# Editing a minibinder against endoribonuclease YbeY

The target was endoribonuclease YbeY from Candidatus Uhrbacteria.

Target sequence: MIVFEVNFGTLKGGQRVPRRRIAAVFGATSRILKLSGRRSVSVAFVNTPAMRQLNEAYHGERGVTDVLAFPSDALSGRDGYLGEIVLHYSRAKQQAQARGVSVRRELDLLLVHGLLHLLGYDHDTDTKRARMFRLQDRILNL

Starting binder sequence: MTQEEVKKRMKQIAIDAVLLLERKKGTGEPLEDEINSLKEELEELMKMIPDEIKSVKIAKRTIKAVLEEMAQ

This is the structural model for those sequences.
Amino acid sequence: MIVFEVNFGTLKGGQRVPRRRIAAVFGATSRILKLSGRRSVSVAFVNTPAMRQLNEAYHGERGVTDVLAFPSDALSGRDGYLGEIVLHYSRAKQQAQARGVSVRRELDLLLVHGLLHLLGYDHDTDTKRARMFRLQDRILNL
Amino acid sequence: MTQEEVKKRMKQIAIDAVLLLERKKGTGEPLEDEINSLKEELEELMKMIPDEIKSVKIAKRTIKAVLEEMAQ
Repeated sequence: MIVFEVNFGTLKGGQRVPRRRIAAVFGATSRILKLSGRRSVSVAFVNTPAMRQLNEAYHGERGVTDVLAFPSDALSGRDGYLGEIVLHYSRAKQQAQARGVSVRRELDLLLVHGLLHLLGYDHDTDTKRARMFRLQDRILNL
Repeated sequence: MTQEEVKKRMKQIAIDAVLLLERKKGTGEPLEDEINSLKEELEELMKMIPDEIKSVKIAKRTIKAVLEEMAQ
């Protein structure tokens, strides 16, 4: 079971992903991966300056990305806390337009992608990338 | 602590500080003590590692920007 908190920041009502949709995406992930126990995640939507700061601090890269995932440190002391998924709505909207999908669909993908990273999946090789994409497709029923 | 462990912790401090400030702005929670505690930890870690390292410079710049915005 994956519980979560979400901070929508300055997003307006129509931009806010319904909590039920986030719960459904995380529930599908937990079910497909057969996760046991209680896990928790923090989800945040941040503005451009904050995403720029986070992206530089984490990757050493300038600019804004659509999603970052910050896994919980072993020293955090919170059992079952996976870490943070941080999203940038405007960048996600641009990516959705480029892919020809709705923003809500793109945000679903970014949420799954971020959660898989918090669970220890990566895509630093072509083989691992293909595996991760297949998991994402299964979770999103694609 | 190794230099790699120090760099990793400094990176996490910078990330945590940005996220705490964003939560403070969104909720109104009084998170100043938590952010200042991160600053103090960063200052201790800086004694253990050269300032010239790119990730160290980024962490220092990030926490400074968080503190300046918090003081406004």

Nothing here was measured in an experiment; all structures and binding effects are computational predictions.

## Round 1: L19D

L19D put an aspartate in place of Leu19, which lay on the binder's first helix against the target's Leu54 and Glu84. According to the structural model, the edit sharply decreased binding. The variant could not be placed on the target with confidence, and the starting design remained the parent sequence. Aspartate probably failed on two fronts, giving up nonpolar contact with Leu54 and bringing a negative charge toward Glu84.

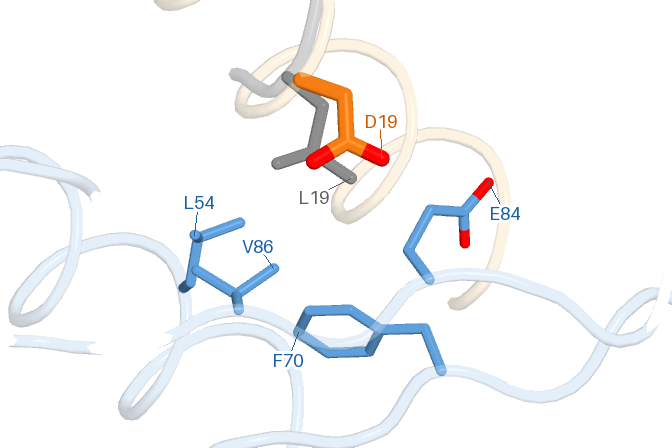
L19D laid onto the parent's pose near target Leu54, Phe70, Glu84 and Val86, with the old side chain gray, the new one orange and the target's residues blue. Each close-up shows one of several predicted models, with close polar atoms joined by dashes; the discussion ignores those that don't recur across predictions.

## Round 2: L19K/E22M

L19K gave the same position a positive charge, while E22M replaced a glutamate that rested on the target's Val46 and Ala50. Under these edits, the predicted affinity fell steeply. No reliable pose emerged, and both were dropped. A lysine might have paired with target Glu84, but any such benefit did not rescue the variant. Position 19 may need leucine's greasy shape more than a complementary charge, although Met22 could share the blame.

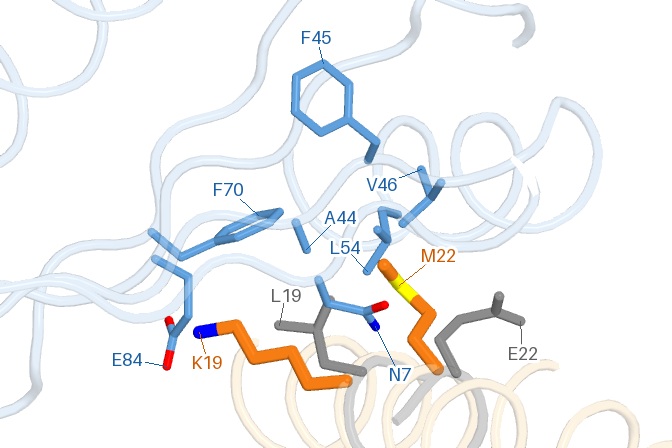
L19K and E22M laid onto the parent's pose, with target residues including Val46, Leu54 and Glu84.

## Round 3: I15L/V18P/R61M

I15L and V18P altered two first-helix residues: Ile15 sat against the target's Leu54, Tyr58 and Phe70, and Val18 against its Ala50, Gln53 and Leu54. R61M, on the third helix, removed a salt bridge to target Glu56. The variant was predicted to be far less able to bind. It had no convincing pose and was set aside. Proline is the natural suspect, since it cannot donate the backbone hydrogen bond a helix needs, but the three effects could not be separated.

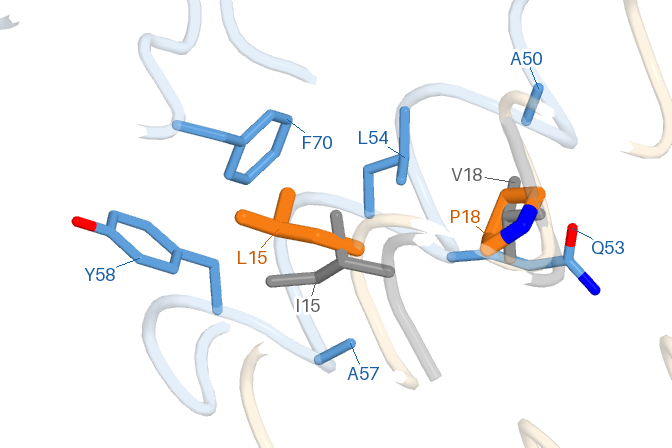
I15L and V18P laid onto the parent's pose, with target residues including Ala50, Leu54, Tyr58 and Phe70.

## Round 4: Q12K/D16M/A65Y

The binder was next changed by Q12K/D16M/A65Y. Gln12 had no persistent contact, Asp16 lay close to the like-charged Glu84 of the target, and Ala65 only grazed target Gln53. What followed was a predicted improvement in binding, and this variant became the parent sequence.

Tyr65 spread over the target's Pro49, Ala50 and Gln53 and hydrogen-bonded to the Ala50 backbone. Lys12 brushed target Asp73, and Met16 made no lasting contact but removed the acid near Glu84. Elsewhere, binder Leu19 reached target Phe70, and binder Lys54 reached target Gly60. Both added surface and relieved repulsion are plausible contributors, and no single edit can take the credit.

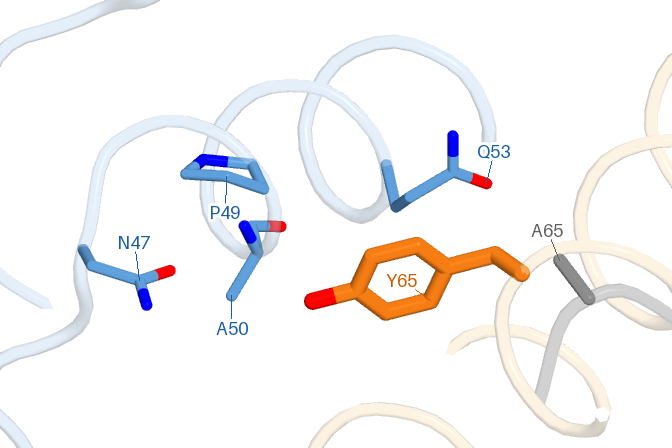
A65Y beside target Asn47, Pro49, Ala50 and Gln53.

## Round 5: L19Y/R23Y/R61M

L19Y enlarged the leucine that now touched target Leu54, Phe70 and Glu84, and R23Y replaced an arginine that skimmed target Asn7. R61M again removed the arginine paired with the target's Glu56, which also lay near its Arg62. The model predicted a large decrease in binding. The pose became uncertain, and the parent sequence stood. Tyrosine may be too bulky for the space at 19, though the other edits cloud that reading. Acid, base and aromatic ring had now all appeared there in poorly ranked variants.

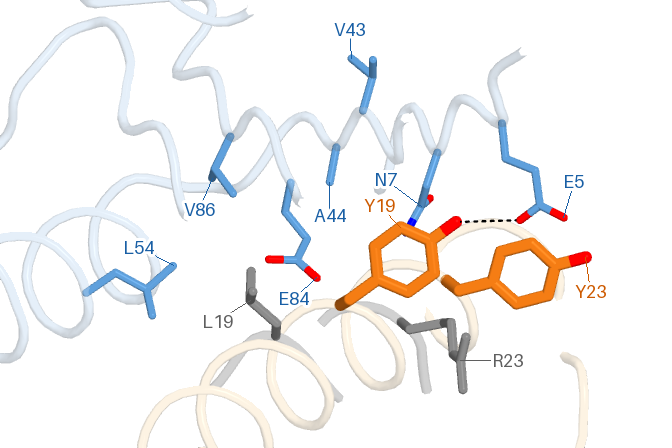
L19Y and R23Y with target residues including Asn7, Leu54, Glu84 and Val86.

## Round 6: K11M/G26S

K11M replaced a lysine that lay along target Tyr58 and hydrogen-bonded to its backbone. G26S added a small polar side chain where glycine had only just met target Asn7. Under this pair, the computed affinity moved upward, and both edits were carried forward.

Met11 rested on target Ala57, without the hydrogen bond, while Ser26 formed one with Asn7. Binder Arg23 also gained a salt bridge to target Glu5, and Leu19 lost touch with target Phe70. The serine hydroxyl may have helped secure the far end of the first helix, but it was not tested alone.

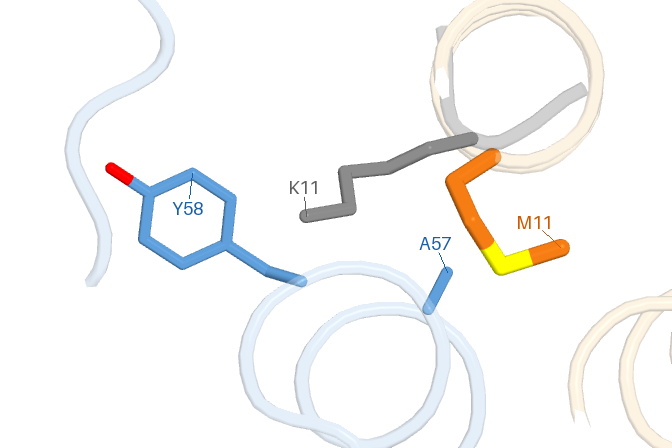
K11M beside target Ala57 and Tyr58.

## Round 7: V6I

V6I added one carbon to a first-helix valine that had no regular contact with the target. The variant was expected to be much less able to bind, and it was not kept.

Ile6 did not engage the target either, yet the interface shifted. Binder Ile15 lost the target's Ala57 and Tyr58, and Val18 lost its Gln53. New contacts joined binder Arg9 to target Asp73, Lys12 to the backbone of target Pro71, and Leu19 to target Val86. The extra bulk may have disturbed how the binder's helices fit together, an indirect effect that these contacts cannot establish.

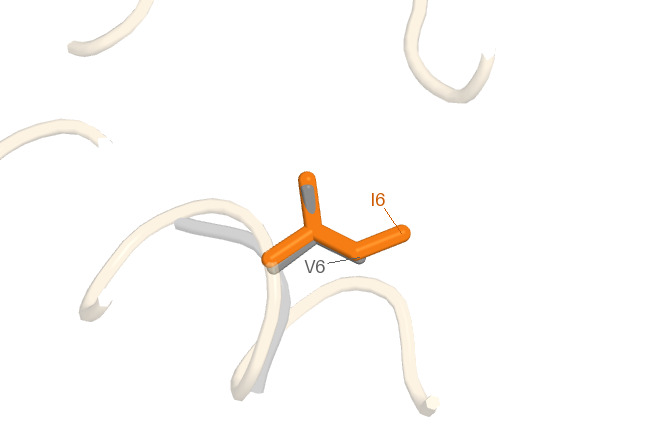
V6I, with the old binder laid onto the new pose and no target residue close enough to draw.

## Round 8: E22K

E22K reversed the charge of Glu22, which in this parent sequence leaned on target Ala50. A severe loss of binding followed in the prediction, leaving no trustworthy pose, and the glutamate stayed. A long, positively charged side chain seems to suit this spot near target Val46 and Ala50 poorly. The old contact was not a salt bridge, so a broken ion pair does not explain the result.

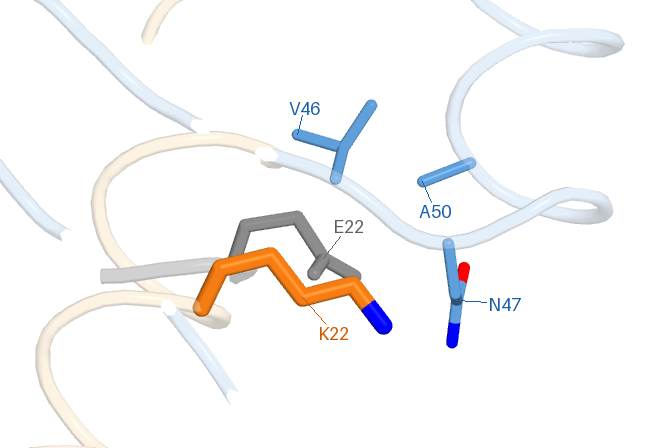
E22K beside target Val46, Asn47 and Ala50.

## Round 9: A14M

A14M lengthened an alanine that only just reached target Ala57. According to the model, it increased binding, and the variant became the parent sequence.

Met14 settled against Ala57, while binder Met11 moved from that residue to target Tyr58. Binder Ile15 and Ile58 also gave up their contacts with Ala57. The flexible, nonpolar methionine probably covered the small exposed side chain better than its neighbours had, and as the only edit it can be credited with the gain.

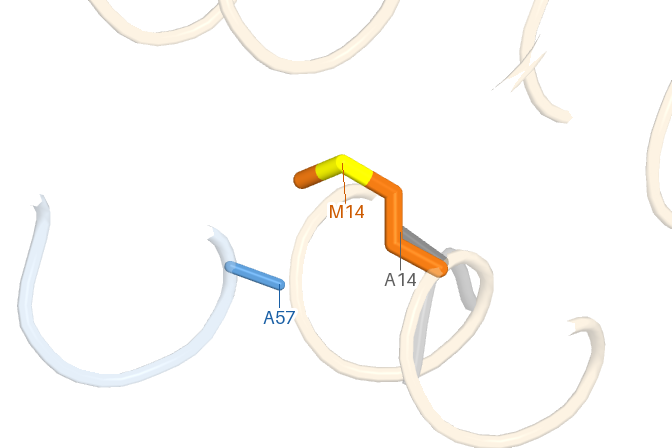
A14M beside target Ala57.

## Round 10: E52D

E52D shortened an acidic residue in a binder loop that made no sustained contact with the target. The predicted affinity hardly moved, and the parent sequence was retained. Asp52 also stayed clear of the target, and although binder Val18 lost contact with target Gln53, this had no evident cost. Keeping the same charge away from the interface presumably changed little.

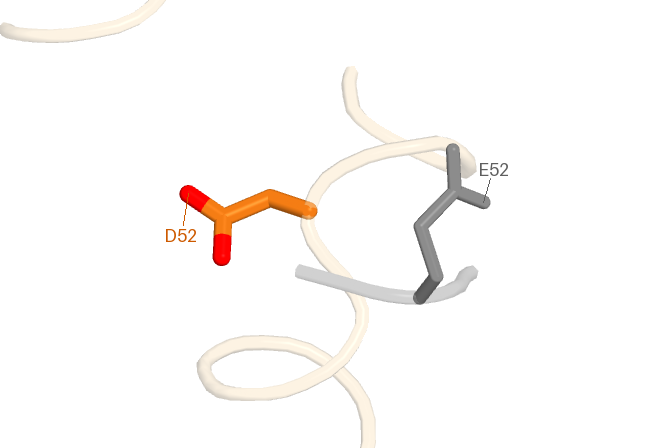
E52D, with the old binder laid onto the new pose and no target residue within drawing range.

## Round 11: K54E

K54E reversed the charge of a third-helix lysine that touched target Gly60 and hydrogen-bonded to its backbone. The variant was predicted to bind about as well as the parent sequence, which stayed in place. Glu54 lost both interactions and found no replacement. They were probably worth little, as is common when a flexible side chain forms a hydrogen bond that water could equally supply.

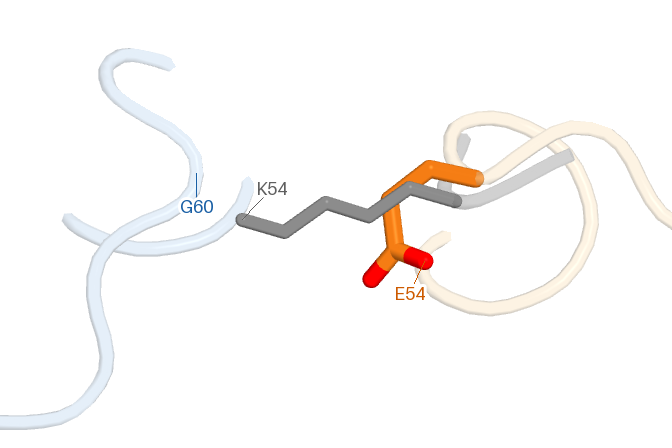
K54E beside target Gly60.

## Round 12: M11K/I53T/L67V

M11K restored the original lysine where methionine lay against target Tyr58. I53T and L67V changed a loop residue and a third-helix residue, neither in steady contact with the target. The computed result was no net effect on binding, and none was adopted.

Lys11 kept the contact with Tyr58 and regained the hydrogen bond to its backbone, while Thr53 and Val67 remained off the interface. Either long side chain seems to serve at 11. That hints that G26S mattered more in round 6, though both comparisons involved other edits.

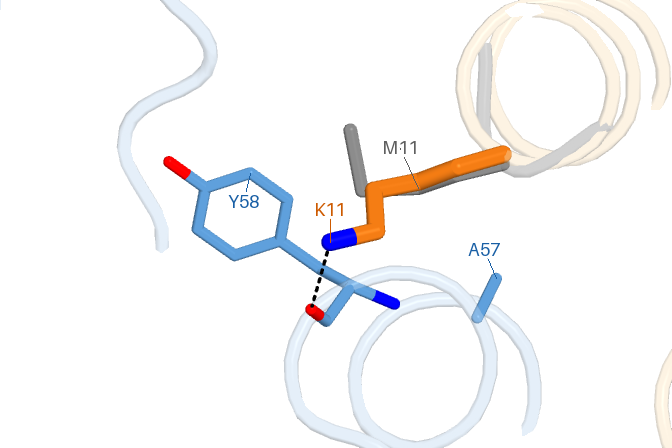
M11K beside target Ala57 and Tyr58.

## Round 13: L67E

L67E placed a charge on the third helix, at a leucine that did not engage the target. In the structural model, binding was essentially unaffected, so the parent sequence kept Leu67. Glu67 made no lasting contact, and binder Val18 again slipped away from target Gln53 without apparent penalty. With valine and glutamate both tolerated, position 67 seems to matter little for recognition.

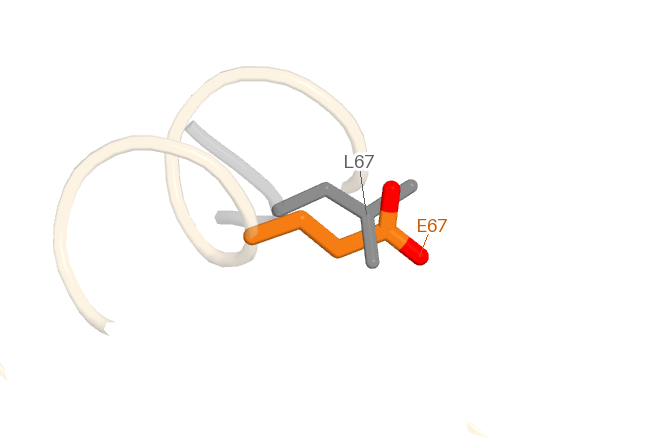
L67E, with no target residue near enough to be drawn.

## Round 14: K12R/I15A/Y65I

K12R replaced a lysine that by now formed a salt bridge with target Asp73. I15A trimmed the isoleucine lying against the target's Leu54, Tyr58 and Phe70, and Y65I removed the ring over its Pro49 and Gln53. Under these edits, the modelled affinity dropped a long way. No dependable pose was found, and all three were discarded. Arginine preserves the charge, so the likelier cause was lost nonpolar surface at 15, at 65 or at both.

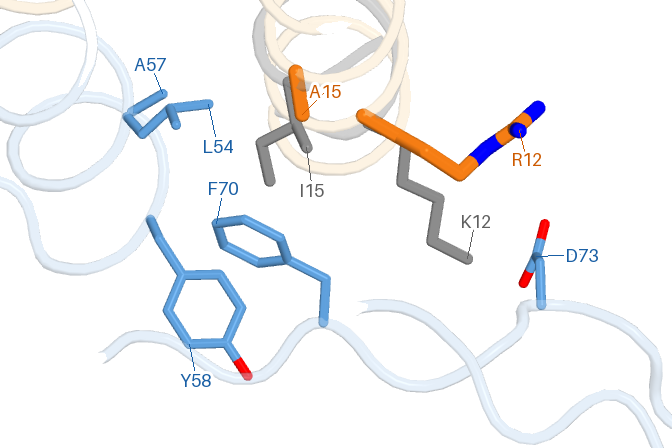
K12R and I15A laid onto the parent's pose, with target Leu54, Ala57, Tyr58, Phe70 and Asp73.

## Round 15: I15L/T62M

I15L swapped the isoleucine facing target Leu54, Tyr58 and Phe70 for its isomer, and T62M enlarged a threonine at the fringe of target Gln53. The variant was predicted to be far less able to bind, had no secure pose and was not taken further. Every variant lacking Ile15 had now fared badly, which suggests that its branching matters as well as its hydrophobicity. It was never changed alone, however, and Met62 might have crowded the interface.

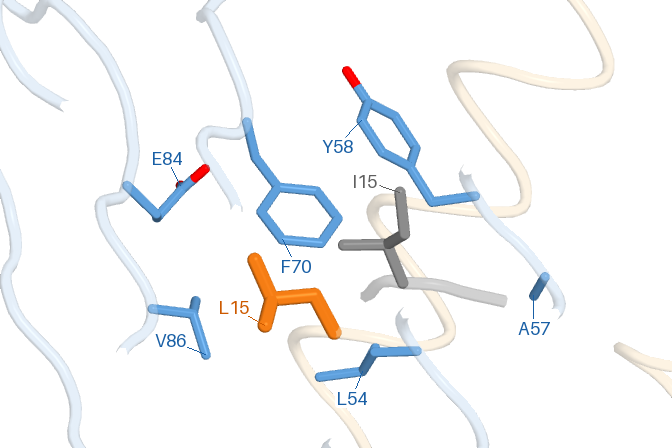
I15L with target residues including Leu54, Tyr58 and Phe70.

## Round 16: V18K

V18K introduced a lysine where valine nestled among the target's Ala50, Gln53 and Leu54. The predicted consequence was a major impairment of binding. The model could not settle on a pose, and Val18 was retained. A compact nonpolar residue fits closely against this target helix, whereas lysine would probably have to bury its charge or push the partners apart.

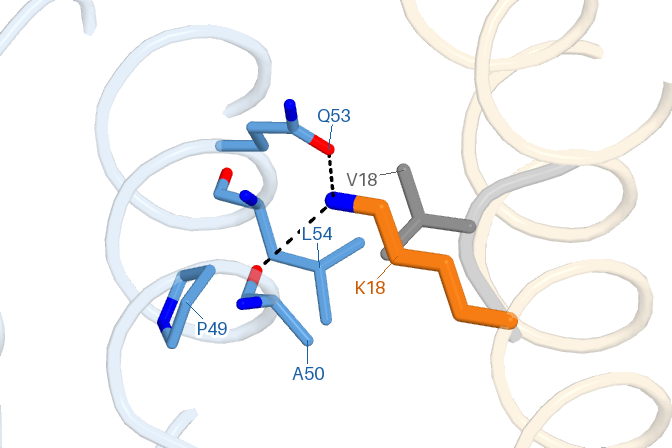
V18K beside target Pro49, Ala50, Gln53 and Leu54.

## Round 17: K12G/E22Q

K12G removed the side chain paired with target Asp73, and E22Q neutralized the glutamate lying on target Val46 and Ala50. According to the model, binding decreased greatly. With no credible pose, neither edit went forward. Glycine forfeits the salt bridge and tends to destabilize a helix, which could account for the loss, so glutamine's own effect remained unknown.

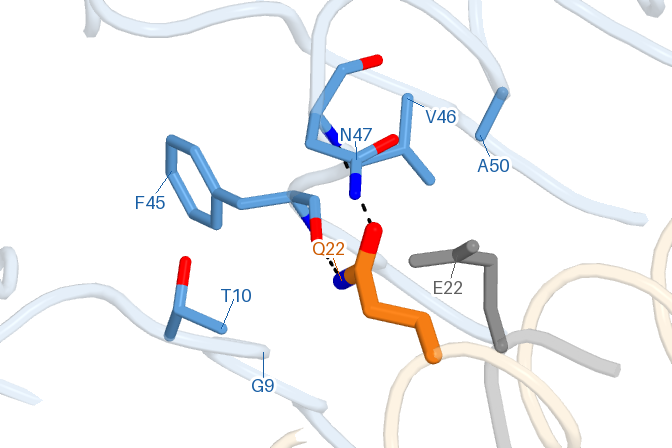
E22Q with target residues including Phe45, Val46, Asn47 and Ala50.

## Round 18: A17L/E22N

A17L enlarged a first-helix alanine with no persistent target contact, and E22N put a shorter, neutral residue in place of the glutamate on target Val46 and Ala50. Under these edits, the predicted affinity rose, and the variant became the parent sequence.

Asn22 kept the contact with Val46, let go of Ala50 and hydrogen-bonded to the backbone of target Phe45, in a strand. Its short amide may have the right reach for that backbone, which would fit the poor showing of variants with the longer methionine, lysine or glutamine. Leu17 stayed off the target but could have helped within the binder, so the credit remains shared.

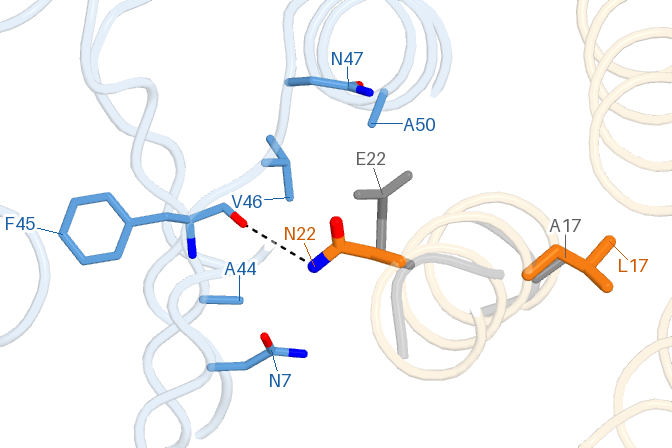
E22N and A17L with target residues including Ala44, Phe45, Val46 and Ala50.

## Round 19: Y65K

Y65K replaced the tyrosine covering target Pro49 and Gln53. The variant was expected to be much less able to bind; it gave no reliable pose, and the tyrosine stayed. Flat aromatic rings sit well against proline, and lysine offers no such face. Since the starting design managed with alanine here, the added charge may have hurt as well.

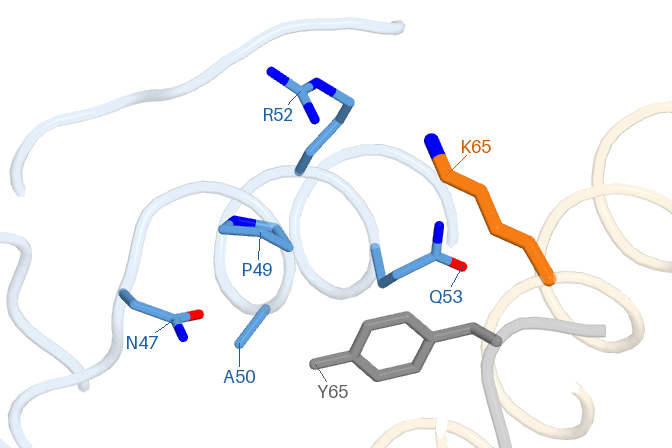
Y65K laid onto the parent's pose, with target Asn47, Pro49, Ala50, Arg52 and Gln53.

## The final design

The best design came from round 18 and carried K11M/Q12K/A14M/D16M/A17L/E22N/G26S/A65Y. It was predicted to bind far better than the starting design, with a confidently modelled interface.

Final binder sequence: MTQEEVKKRMMKIMIMLVLLLNRKKSTGEPLEDEINSLKEELEELMKMIPDEIKSVKIAKRTIKYVLEEMAQ

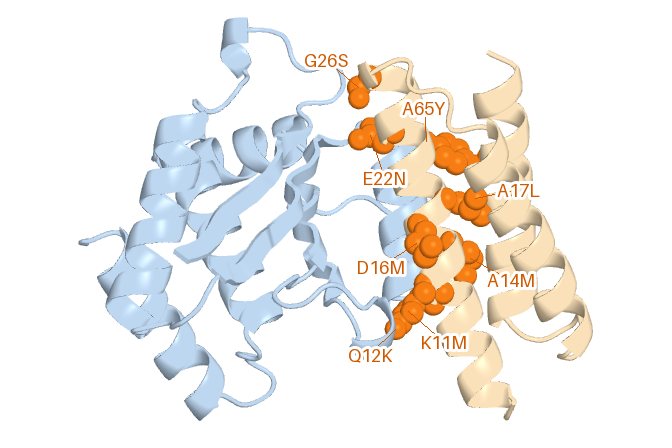
The final complex, with the target pale blue, the binder pale orange and the side chains that differ from the start shown as orange spheres.

## What YbeY wants from a binder

The predictions favored a closely fitted nonpolar stripe on the binder's first helix. Ile15, Val18 and Leu19 converged on target Leu54, with Ile15 also reaching the target's Tyr58 and Phe70. Met14 extended the stripe over target Ala57, and either methionine or lysine at 11 lay along Tyr58. On the third helix, an aromatic residue at 65 was favored over target Pro49 and Gln53.

Around this core, the preferred designs had a positive charge at 12 for target Asp73, asparagine at 22 for the backbone of target Phe45, serine at 26 for target Asn7, and no acid at 16 near target Glu84. Arg61 kept its salt bridge to target Glu56. None of these was tested alone, so they are less certain. Binder positions 52, 53, 54 and 67 tolerated the changes tried.

The predictions argued against charge at 18 or 19, lysine at 22 or 65 and, more tentatively, reshaping Ile15 or putting proline or glycine within the first helix. Distance from the target was no guarantee of safety, since even the small step from valine to isoleucine at 6 was strongly disfavored.